# Redesigning an antibody Fv against TsaE from Alkalispirochaeta

The target was the tRNA threonylcarbamoyladenosine biosynthesis protein TsaE, from Alkalispirochaeta; the chain used may be a single domain of it. TsaE proteins help bacteria make a modified base found in certain tRNAs. The binder was an antibody Fv, one heavy-chain and one light-chain variable domain, with residues numbered sequentially along each chain.

Target sequence: MIITLQGDLGAGKSVFARALGRALGVEEPMPSPTFSLVHEYQGRLPLLHIDLYRLSGEDEFDLLGLEEAMEGAATLVEWPERAPRLLEEAAVRVTITIASQAPHPHDQIRTITIE

Starting binder: VH: EVKLVESGGGLVKPGGSLKLSCAASGFSFKYDSMSWVRQSPEKRLEWVAEVYPNGGITYYPDTVTGRFTISRDNAKNILYLEMSSLRSEDTAMYYCTRWGRDDDSGILFNYWGQGTLVTVSA VL: DILLTQSPASLSASVGETVTITCRASENIYSLFAWYQQKQGKSPQLLVYNENDLAEGVPSRFSGSGSDTQFSLKINTLQPEDFGTYYCQHFSISTSTFGGGTKLEIK

This is the structural model for those sequences.
Amino acid sequence: MIITLQGDLGAGKSVFARALGRALGVEEPMPSPTFSLVHEYQGRLPLLHIDLYRLSGEDEFDLLGLEEAMEGAATLVEWPERAPRLLEEAAVRVTITIASQAPHPHDQIRTITIE
Amino acid sequence: EVKLVESGGGLVKPGGSLKLSCAASGFSFKYDSMSWVRQSPEKRLEWVAEVYPNGGITYYPDTVTGRFTISRDNAKNILYLEMSSLRSEDTAMYYCTRWGRDDDSGILFNYWGQGTLVTVSA
Amino acid sequence: DILLTQSPASLSASVGETVTITCRASENIYSLFAWYQQKQGKSPQLLVYNENDLAEGVPSRFSGSGSDTQFSLKINTLQPEDFGTYYCQHFSISTSTFGGGTKLEIK
């Protein structure tokens, strides 16, 4: 139900989000929700794509009032560090890091850790 | 078609109050953060309020804290800005703005309304 | 609070020229950042968000760049429709800030 996604800007989080959406039958692009906070999609089941970067902490996440929408939905959460309880509740925790110091961006190796 | 239409501006004396409205159509209002941004006669832009999707989280700059209140009615697709203790410095064109995703194309967008003018003058 | 200093405040240029507008932040910022164009009598319109993501319908002659404390908008081969005022905006936790604007005028 809850999937957390950690990684710096440029680490490949949007590629992972798009792949998850496609696996659930979401055909449209899935831009980062950093500016809008929450994007809702409909695939085989509802998909919520949430970015917590702009939140100050867990109390503000609770105030978003997403509990009902998250029931029966796949919920992908970027920057879950802003709400640590989500990391504890996550069914899947994904971390994407740049594993090499290559000078050209497209030559950089990404490591994806799934827990 | 996505539309944001502001209303409620007008002429008011210092110390007065106004309530602005922004009617939204053509999209789901429920999960977007919404903002008010004002443009002074000198053409400077200032963000003056933001409300998160459920209405429970609001933010204001120091210039308006305690005087302005943003709120939203998701059932009616209306954003509000209640302004009190108005000063001449509050004279501006007030825009509502929104970041969101187009449900049909999936493309990220940022929309502004046409604005509503607030003039605070003795 | 993060201050954005936008420069130049005013710029005269001819069609076909390449111009660059900058915003300097008072501290290091992530690229949660946007550039807007405002034509006379209209509301602002998004051009570029993040480092270099173009908004829908924006021509490729517009590009963004920068990191840390300095961000730039570049307009290659100016067209007549590019004259107007440009603003930068940064978003952070609980706040956002606009630059002071750059008026781009025909020489």

Everything below is in silico: a model computed both the structures and the outcomes, and nothing was measured.

The site was largely greasy, with charges around it. Target Leu63, Leu64 and Leu66 lay in helices, Val38 in a strand, and Phe35, Leu37 and Tyr53 in loops. Target Glu28, Glu60 and Arg54 offered charged partners. In the starting model, heavy-chain Glu50 formed a salt bridge with target Arg54, and heavy-chain Arg101 formed one with target Glu28. Heavy-chain Tyr31, Tyr52 and Ile57 covered the hydrophobic surface, while light-chain Tyr30, Leu32, Tyr49 and Phe91 gathered around target Phe35 and Tyr53.

## Heavy-chain Ser33→Pro with light-chain Phe91→Leu

These mutations fell in CDR-H1 and CDR-L3. Applied to this binder, the pair was predicted to be neutral for binding, so the starting design stayed the incumbent. Ser33 had hydrogen-bonded to the backbone of target Phe35; Pro33 packed against target Ser36 and Leu37 instead. Leu91 still packed on Phe35, as Phe91 had. New packing may have offset the lost hydrogen bond.

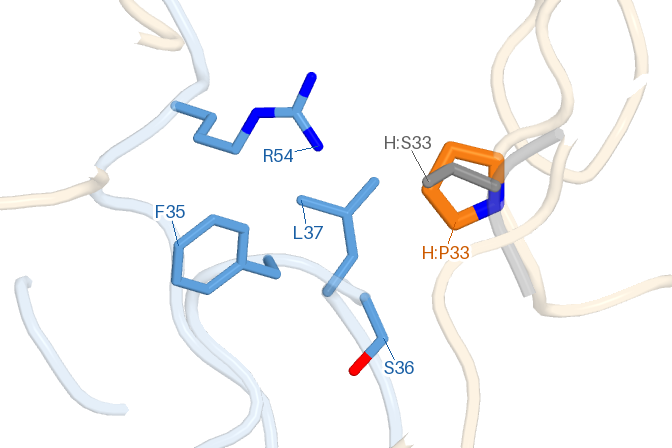
Close-up of heavy-chain Ser33→Pro near target Phe35, Ser36, Leu37 and Arg54, with the old side chain gray, the new one orange and the target blue. Each close-up shows one of several predicted models, with close polar atoms joined by dashes; the discussion ignores those that don't recur across predictions.

## Heavy-chain Asp32→Ser, Glu50→Asp and Tyr52→Glu

One mutation sat in CDR-H1 and two in CDR-H2. This mutant's engagement with the target likely remained steady, and the incumbent was kept. That was surprising from the contacts: Asp50 lost the salt bridge to target Arg54, and Glu52 only grazed Ser36 and Leu37 where Tyr52 had packed on Leu37, Leu55 and Leu64. Ser32 replaced a residue that had made only slight contact. The binder also settled in a different pose, and the listed contacts do not explain the even result.

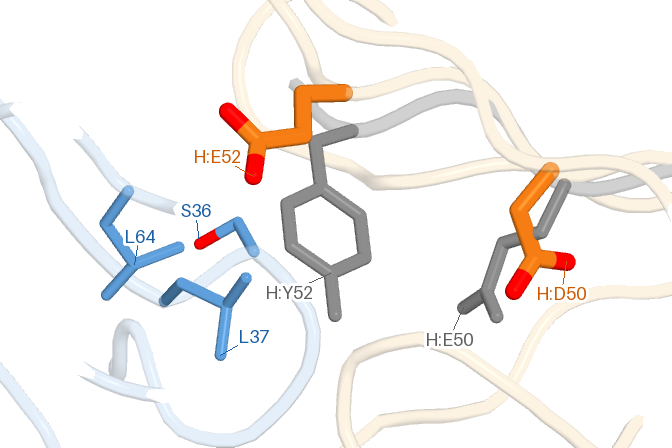
Close-up of heavy-chain Tyr52→Glu and Glu50→Asp, with the old binder laid onto the new pose, near target Ser36, Leu37 and Leu64.

## Heavy-chain Leu108→Phe with light-chain Tyr49→Arg and Ile93→Thr

These changes touched CDR-H3, the light-chain framework and CDR-L3. Per the model, binding moved downward relative to the incumbent, which was retained. Leu108 had packed on target Pro31, Tyr49 on Phe35, and Ile93 on Ser56 and Arg82. The mutant's placement was too uncertain for its new contacts to be read. A charged Arg probably suited the aromatic Phe35 contact less well than Tyr, but the three effects cannot be separated.

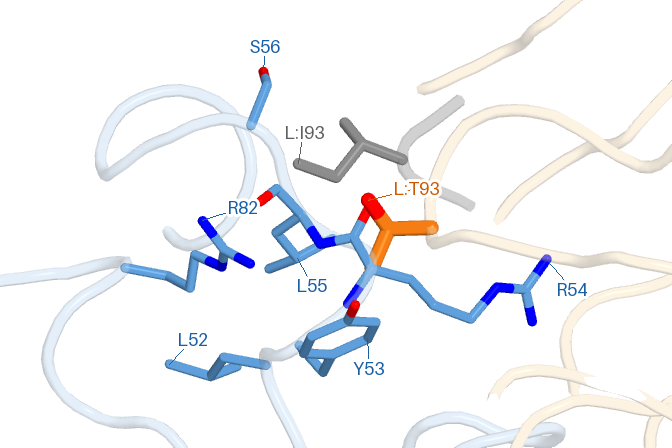
Close-up of light-chain Ile93→Thr, with the mutant laid onto the earlier design's pose, near target Leu52, Tyr53, Arg54, Leu55, Ser56 and Arg82.

## Heavy-chain Arg101→Lys and Ile107→Thr

Both mutations were in CDR-H3. Against the target, this mutant was expected to perform better than the incumbent, and it took over that role. Lys101 kept the salt bridge to target Glu28, the packing on His39 and Tyr41 and the hydrogen bond to the backbone of Glu40, giving up only Arg101's packing on Pro31. Thr107 lightly touched Pro29 and Pro31, where Ile107 had no steady contact. The positive charge facing Glu28 was preserved, but the contacts do not show which mutation brought the gain.

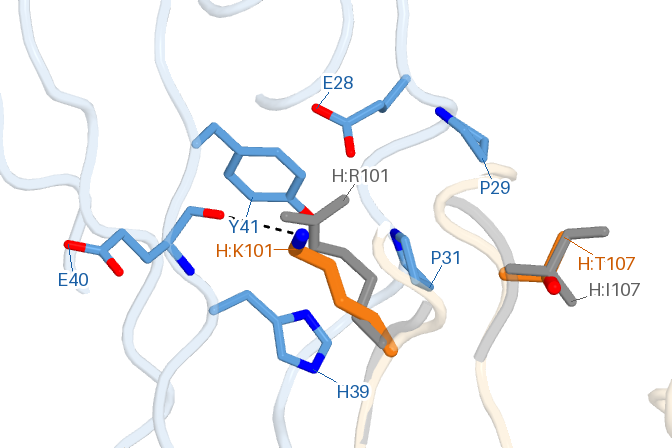
Close-up of heavy-chain Arg101→Lys and Ile107→Thr near target Glu28, Pro29, Pro31, His39, Glu40 and Tyr41.

## Heavy-chain Tyr31→Ser, Glu50→Asn and Gly106→Lys

These mutations were spread over CDR-H1, CDR-H2 and CDR-H3. Together they were predicted to weaken binding to the target by a large margin, so the incumbent stood. Tyr31 had packed on target Val38, Glu40, Leu66 and Ala69, Glu50 had paired with Arg54, and Gly106 had lightly touched Glu28, Pro29 and Pro31. The model could not place the mutant reliably. Small Ser31 and uncharged Asn50 could plausibly replace neither the aromatic packing nor the salt bridge, though no single mutation can be blamed.

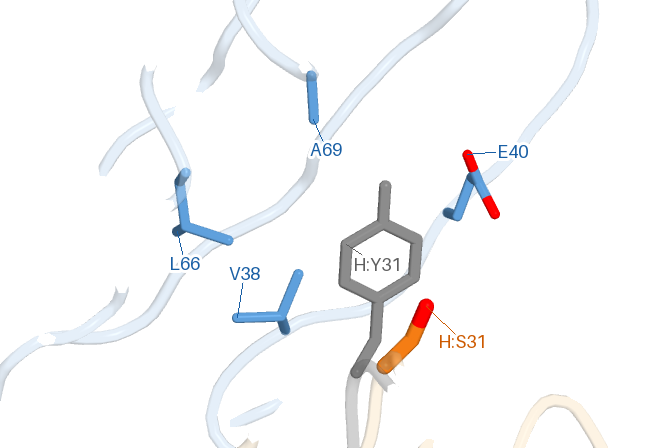
Close-up of heavy-chain Tyr31→Ser, with the mutant laid onto the earlier design's pose, near target Val38, Glu40, Leu66 and Ala69.

## Heavy-chain Tyr52→Pro and Tyr59→Arg

Both changes were in CDR-H2. Applied to this binder, they were predicted to be neutral for binding, and the incumbent did not change. Tyr52 had packed on target Leu37, Leu55 and Leu64 and hydrogen-bonded to the backbone of Arg54; Pro52 held no steady contact. Tyr59 had hydrogen-bonded to Glu60, whereas Arg59 only brushed Leu63. The pose shifted, and these losses leave the even outcome unexplained.

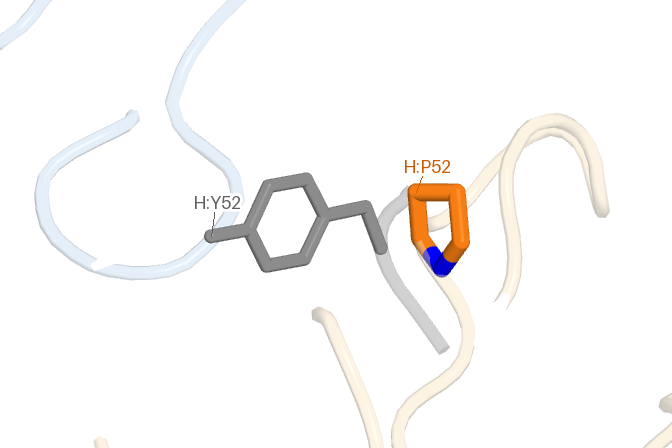
Close-up of heavy-chain Tyr52→Pro, with the old binder laid onto the new pose and no target residue close enough to be drawn.

## Heavy-chain Lys101→Arg and Ser105→Thr

These CDR-H3 mutations returned position 101 to its original residue and added a methyl group at 105. The mutant's engagement with the target likely remained steady, and the incumbent was kept. Arg101 retained the salt bridge to target Glu28, the His39 and Tyr41 packing and the hydrogen bond to the Glu40 backbone, and regained packing on Pro31. Thr105, like Ser105, made only light contact with Pro29. Lys and Arg carry the same charge, which probably explains why they looked nearly interchangeable here.

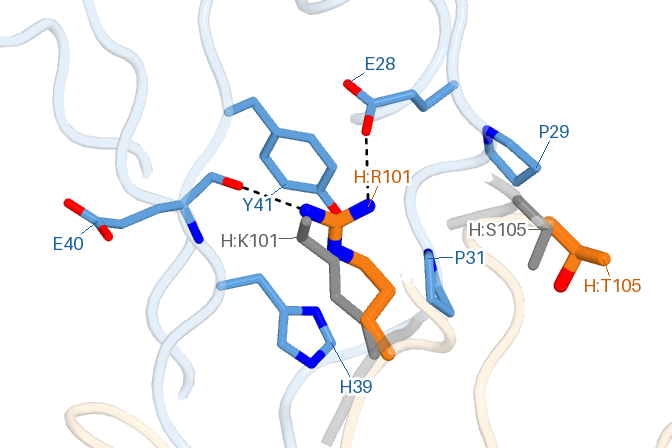
Close-up of heavy-chain Lys101→Arg and Ser105→Thr near target Glu28, Pro29, Pro31, His39, Glu40 and Tyr41.

## Heavy-chain Glu50→Tyr with light-chain Phe91→Tyr

These mutations were in CDR-H2 and CDR-L3. Per the model, binding moved far downward relative to the incumbent, which was retained. Glu50 had held the salt bridge to target Arg54, and Phe91 had packed on Phe35. The new pose was too uncertain to read. Tyr50 carried no negative charge to pair with Arg54, a likely part of the loss, though Tyr91 changed alongside it.

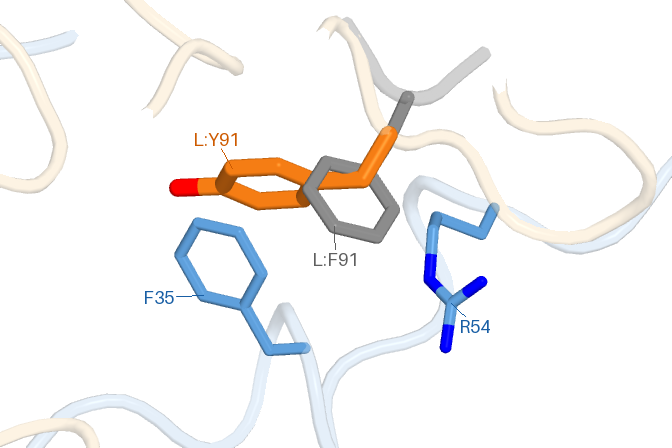
Close-up of light-chain Phe91→Tyr, with the mutant laid onto the earlier design's pose, near target Phe35 and Arg54.

## Heavy-chain Tyr52→Leu with light-chain Leu32→Val

This pair changed CDR-H2 and CDR-L1. Against the target, the mutant was expected to perform better than the incumbent, and it became the new one. Leu52 kept packing on target Leu37 and Leu64 but lost Leu55 and the hydrogen bond to the Arg54 backbone. Val32 still covered Thr34, Phe35 and Tyr53, without Arg54. Elsewhere, light-chain Phe91 now packed on Arg54, and light-chain Ser94 formed a backbone-to-backbone hydrogen bond with it. Both replacements stayed hydrophobic, which suits this surface, but their contributions were not isolated.

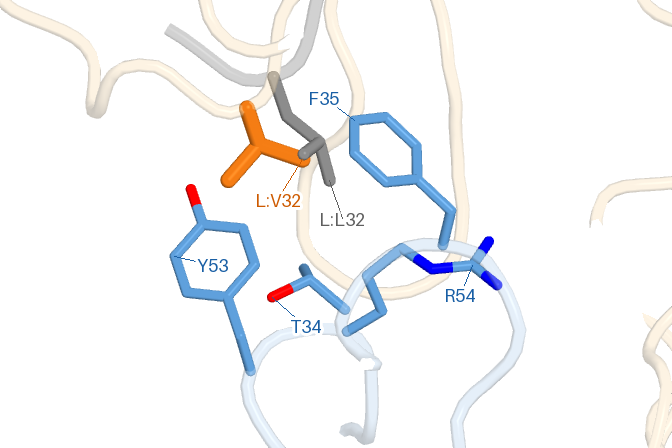
Close-up of light-chain Leu32→Val near target Thr34, Phe35, Tyr53 and Arg54.

## Heavy-chain Lys101→Tyr with light-chain Ser94→Tyr

Here CDR-H3 and CDR-L3 each gained a Tyr. The pair was predicted to weaken binding to the target, so the incumbent remained. Lys101 had packed on target His39 and Tyr41 and hydrogen-bonded to the Glu40 backbone; in a changed pose, Tyr101 packed on Leu9, Ser32 and Thr34. Tyr94 packed on Glu60 and Leu63, replacing Ser94's backbone bond to Arg54. Losing the positive charge at 101 may have hurt beside acidic Glu28 and Glu40.

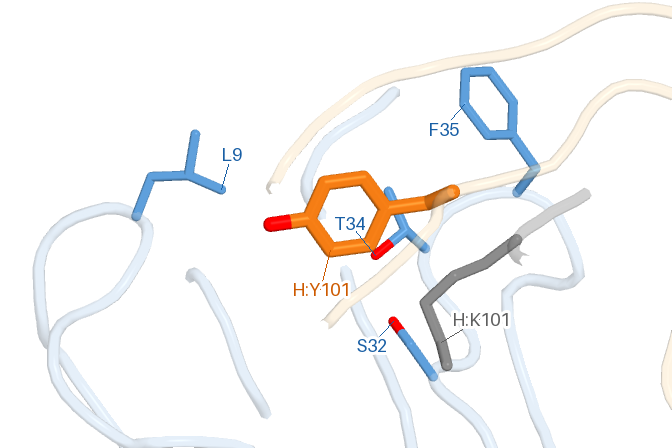
Close-up of heavy-chain Lys101→Tyr, with the old binder laid onto the new pose, near target Leu9, Ser32, Thr34 and Phe35.

## Heavy-chain Pro53→Phe and Tyr59→Trp with light-chain Phe33→Tyr

Two mutations enlarged CDR-H2 side chains, and the third altered CDR-L1. Applied to this binder, the set was predicted to be highly beneficial for binding the target, and the mutant became the incumbent. Pro53 had merely grazed target Leu37 and Leu64; Phe53 packed on Val38, Leu64 and Leu66. Trp59 kept Tyr59's hydrogen bond and packing with Glu60 and added packing on Arg54 and Leu55. Light-chain Tyr33 touched Phe35 as lightly as Phe33 had. Heavy-chain Lys30 also gained a salt bridge with Glu40, while Ser33 lost its hydrogen bonds to Phe35 and Arg54. The larger aromatic surface in CDR-H2 probably helped, though the mutations were not tested apart.

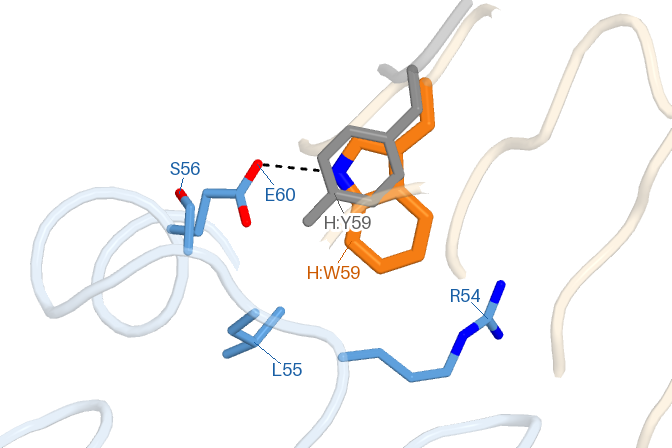
Close-up of heavy-chain Tyr59→Trp near target Arg54, Leu55, Ser56 and Glu60.

## Light-chain Tyr30→Gly and Phe91→Tyr

These mutations were in CDR-L1 and CDR-L3. The mutant's engagement with the target likely faded, and the incumbent was kept. Tyr30 had packed on target Tyr53 and Trp79; Gly30 just touched Leu9. Tyr91 preserved Phe91's packing on Phe35 and Arg54. The missing side chain at position 30 is therefore the likelier cause, though not a proven one.

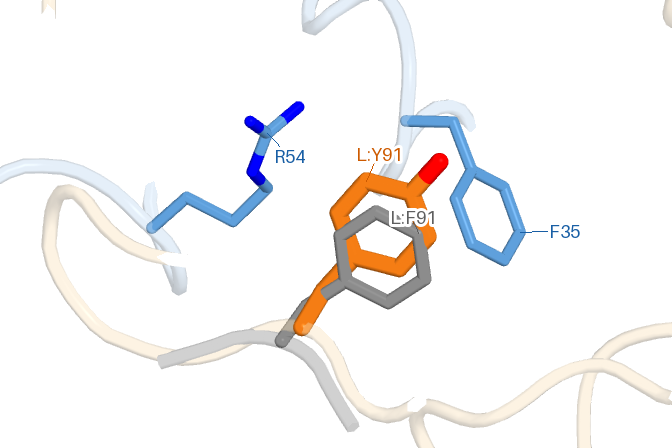
Close-up of light-chain Phe91→Tyr near target Phe35 and Arg54.

## Heavy-chain Ile57→Thr and Gly100→Ala with light-chain Ser31→Asn

These changes fell in CDR-H2, CDR-H3 and CDR-L1. Per the model, binding moved far downward relative to the incumbent, which was retained. Ile57 had packed on target Glu60, Leu63 and Leu64, and Ser31 on Leu9; neither replacement held a steady contact. Ala100 merely exchanged a light touch on Ser36 for one on Phe35. The pose changed too. Thr is more polar than Ile and probably suited the leucines less well, but the mutations came together.

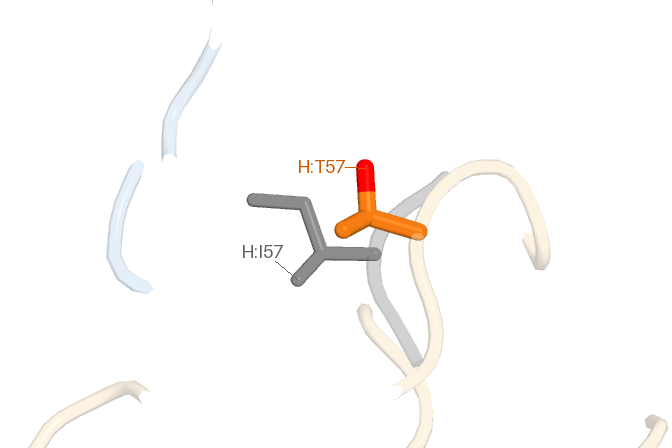
Close-up of heavy-chain Ile57→Thr, with the old binder laid onto the new pose and no target residue close enough to be drawn.

## Heavy-chain Asn54→Gln with light-chain Tyr30→Gln and Tyr33→Phe

One mutation was in CDR-H2 and two were in CDR-L1. Against the target, this mutant was expected to perform far worse than the incumbent, which stayed in place. Asn54 had hydrogen-bonded to the backbone of target Leu63 and Leu64; the longer Gln54 found no steady contact. Gln30 only brushed Leu55, Ser56 and Arg82, in place of Tyr30's packing on Tyr53 and Trp79, and Phe33 lost a light touch on Phe35. In this altered pose, the lost aromatic packing at position 30 was probably one cost among several.

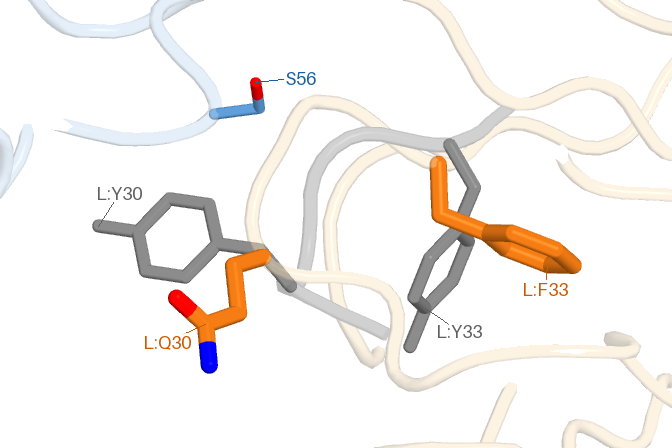
Close-up of light-chain Tyr30→Gln and Tyr33→Phe, with the old binder laid onto the new pose, near target Ser56.

## Heavy-chain Phe53→Asp and Leu108→Phe with light-chain Tyr30→Phe

These mutations were in CDR-H2, CDR-H3 and CDR-L1. Together they were predicted to weaken binding to the target greatly, and the incumbent was kept. Phe53 had packed on target Val38, Leu64 and Leu66; Asp53 instead hydrogen-bonded to His39. Phe108 packed on Leu9, Thr34, Phe35 and Tyr53, whereas Leu108 had met Pro31 and Phe35. Phe30 lost the Tyr53 and Trp79 packing, leaving a hydrogen bond from its backbone to Arg82. The pose moved, and a charged Asp was probably a poor substitute for Phe against hydrophobic residues.

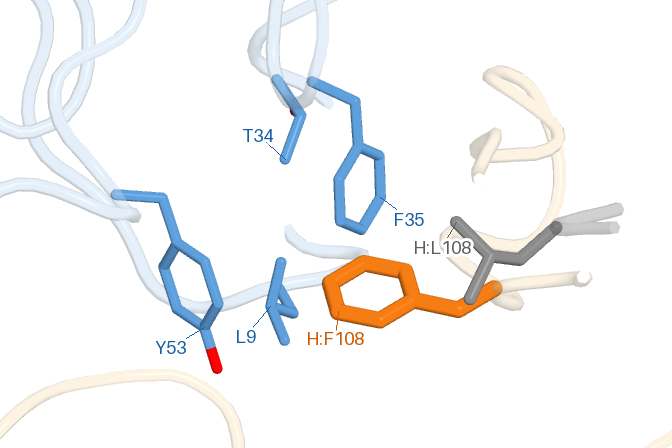
Close-up of heavy-chain Leu108→Phe, with the old binder laid onto the new pose, near target Leu9, Thr34, Phe35 and Tyr53.

## Heavy-chain Trp99→Tyr with light-chain Phe91→Glu and Ser94→Gln

The mutations were in CDR-H3 and CDR-L3. Applied to this binder, they were predicted to be strongly detrimental to binding the target, and the incumbent was retained. Trp99 had packed on target Phe35, Phe91 on Phe35 and Arg54, and Ser94 had shared a backbone-to-backbone hydrogen bond with Arg54. No dependable placement emerged for the mutant. Glu91 probably gave up hydrophobic packing on Phe35, although its share of the loss is unknown.

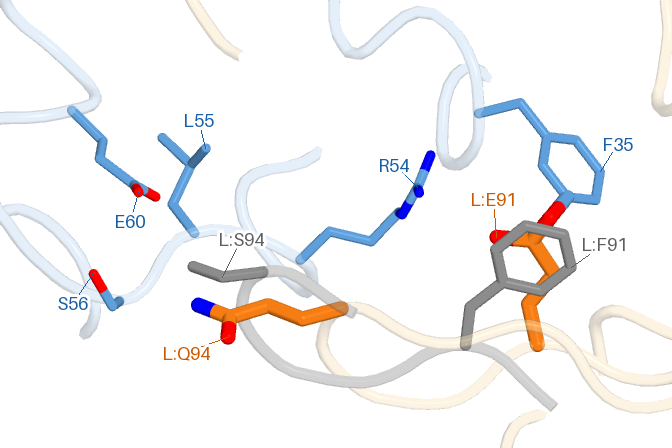
Close-up of light-chain Phe91→Glu and Ser94→Gln near target Phe35, Arg54, Leu55, Ser56 and Glu60.

## The best design

The overall best was the mutant that introduced heavy-chain Phe53 and Trp59 with light-chain Tyr33. It also carried heavy-chain Leu52, Lys101 and Thr107 and light-chain Val32, and was predicted to bind far better than the starting design.

Best binder: VH: EVKLVESGGGLVKPGGSLKLSCAASGFSFKYDSMSWVRQSPEKRLEWVAEVLFNGGITWYPDTVTGRFTISRDNAKNILYLEMSSLRSEDTAMYYCTRWGKDDDSGTLFNYWGQGTLVTVSA VL: DILLTQSPASLSASVGETVTITCRASENIYSVYAWYQQKQGKSPQLLVYNENDLAEGVPSRFSGSGSDTQFSLKINTLQPEDFGTYYCQHFSISTSTFGGGTKLEIK

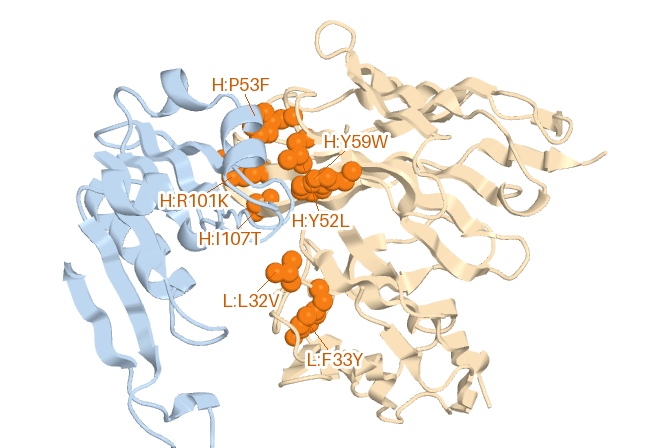
The whole final complex, with the target pale blue, the binder pale orange and the side chains that differ from the start shown as orange spheres.

## What this target wants from a binder

The predictions favor a broad hydrophobic CDR-H2 flanked by well-placed charges. Large aromatics at heavy-chain 53 and 59 accompanied the biggest gain, facing target Val38, Leu64, Leu66, Leu55 and Glu60. Ile57 and Asn54 are worth keeping: Thr57 and Gln54 each appeared in a much weaker mutant. Position 52 was more forgiving, since Glu and Pro appeared in neutral mutants and Leu in an improved one.

For charge, the predictions favor Lys or Arg at heavy-chain 101, opposite target Glu28. Glu50, opposite target Arg54, is the safer choice: Asn and Tyr accompanied large losses, although Asp appeared in a neutral mutant. Tyr31 is also best left alone, as its replacement by Ser came with a large loss.

Around target Phe35 and Tyr53, the predictions favor hydrophobic or aromatic side chains at light-chain 30, 32, 49 and 91, and at heavy-chain 99 and 108. Tyr is the best-supported choice at light-chain 30, because Gly, Gln and even Phe all came with losses. At heavy-chain 108, Leu looks safer than Phe, which appeared in two weaker mutants. At light-chain 91, Leu was tolerated, while Tyr and Glu appeared only in weaker mutants.

The substitutions to avoid are those that put charge or small polar groups against the hydrophobic patches. Most of these lessons come from combined mutations, so they remain cautious inferences, and whether any of these designs really binds is unknown.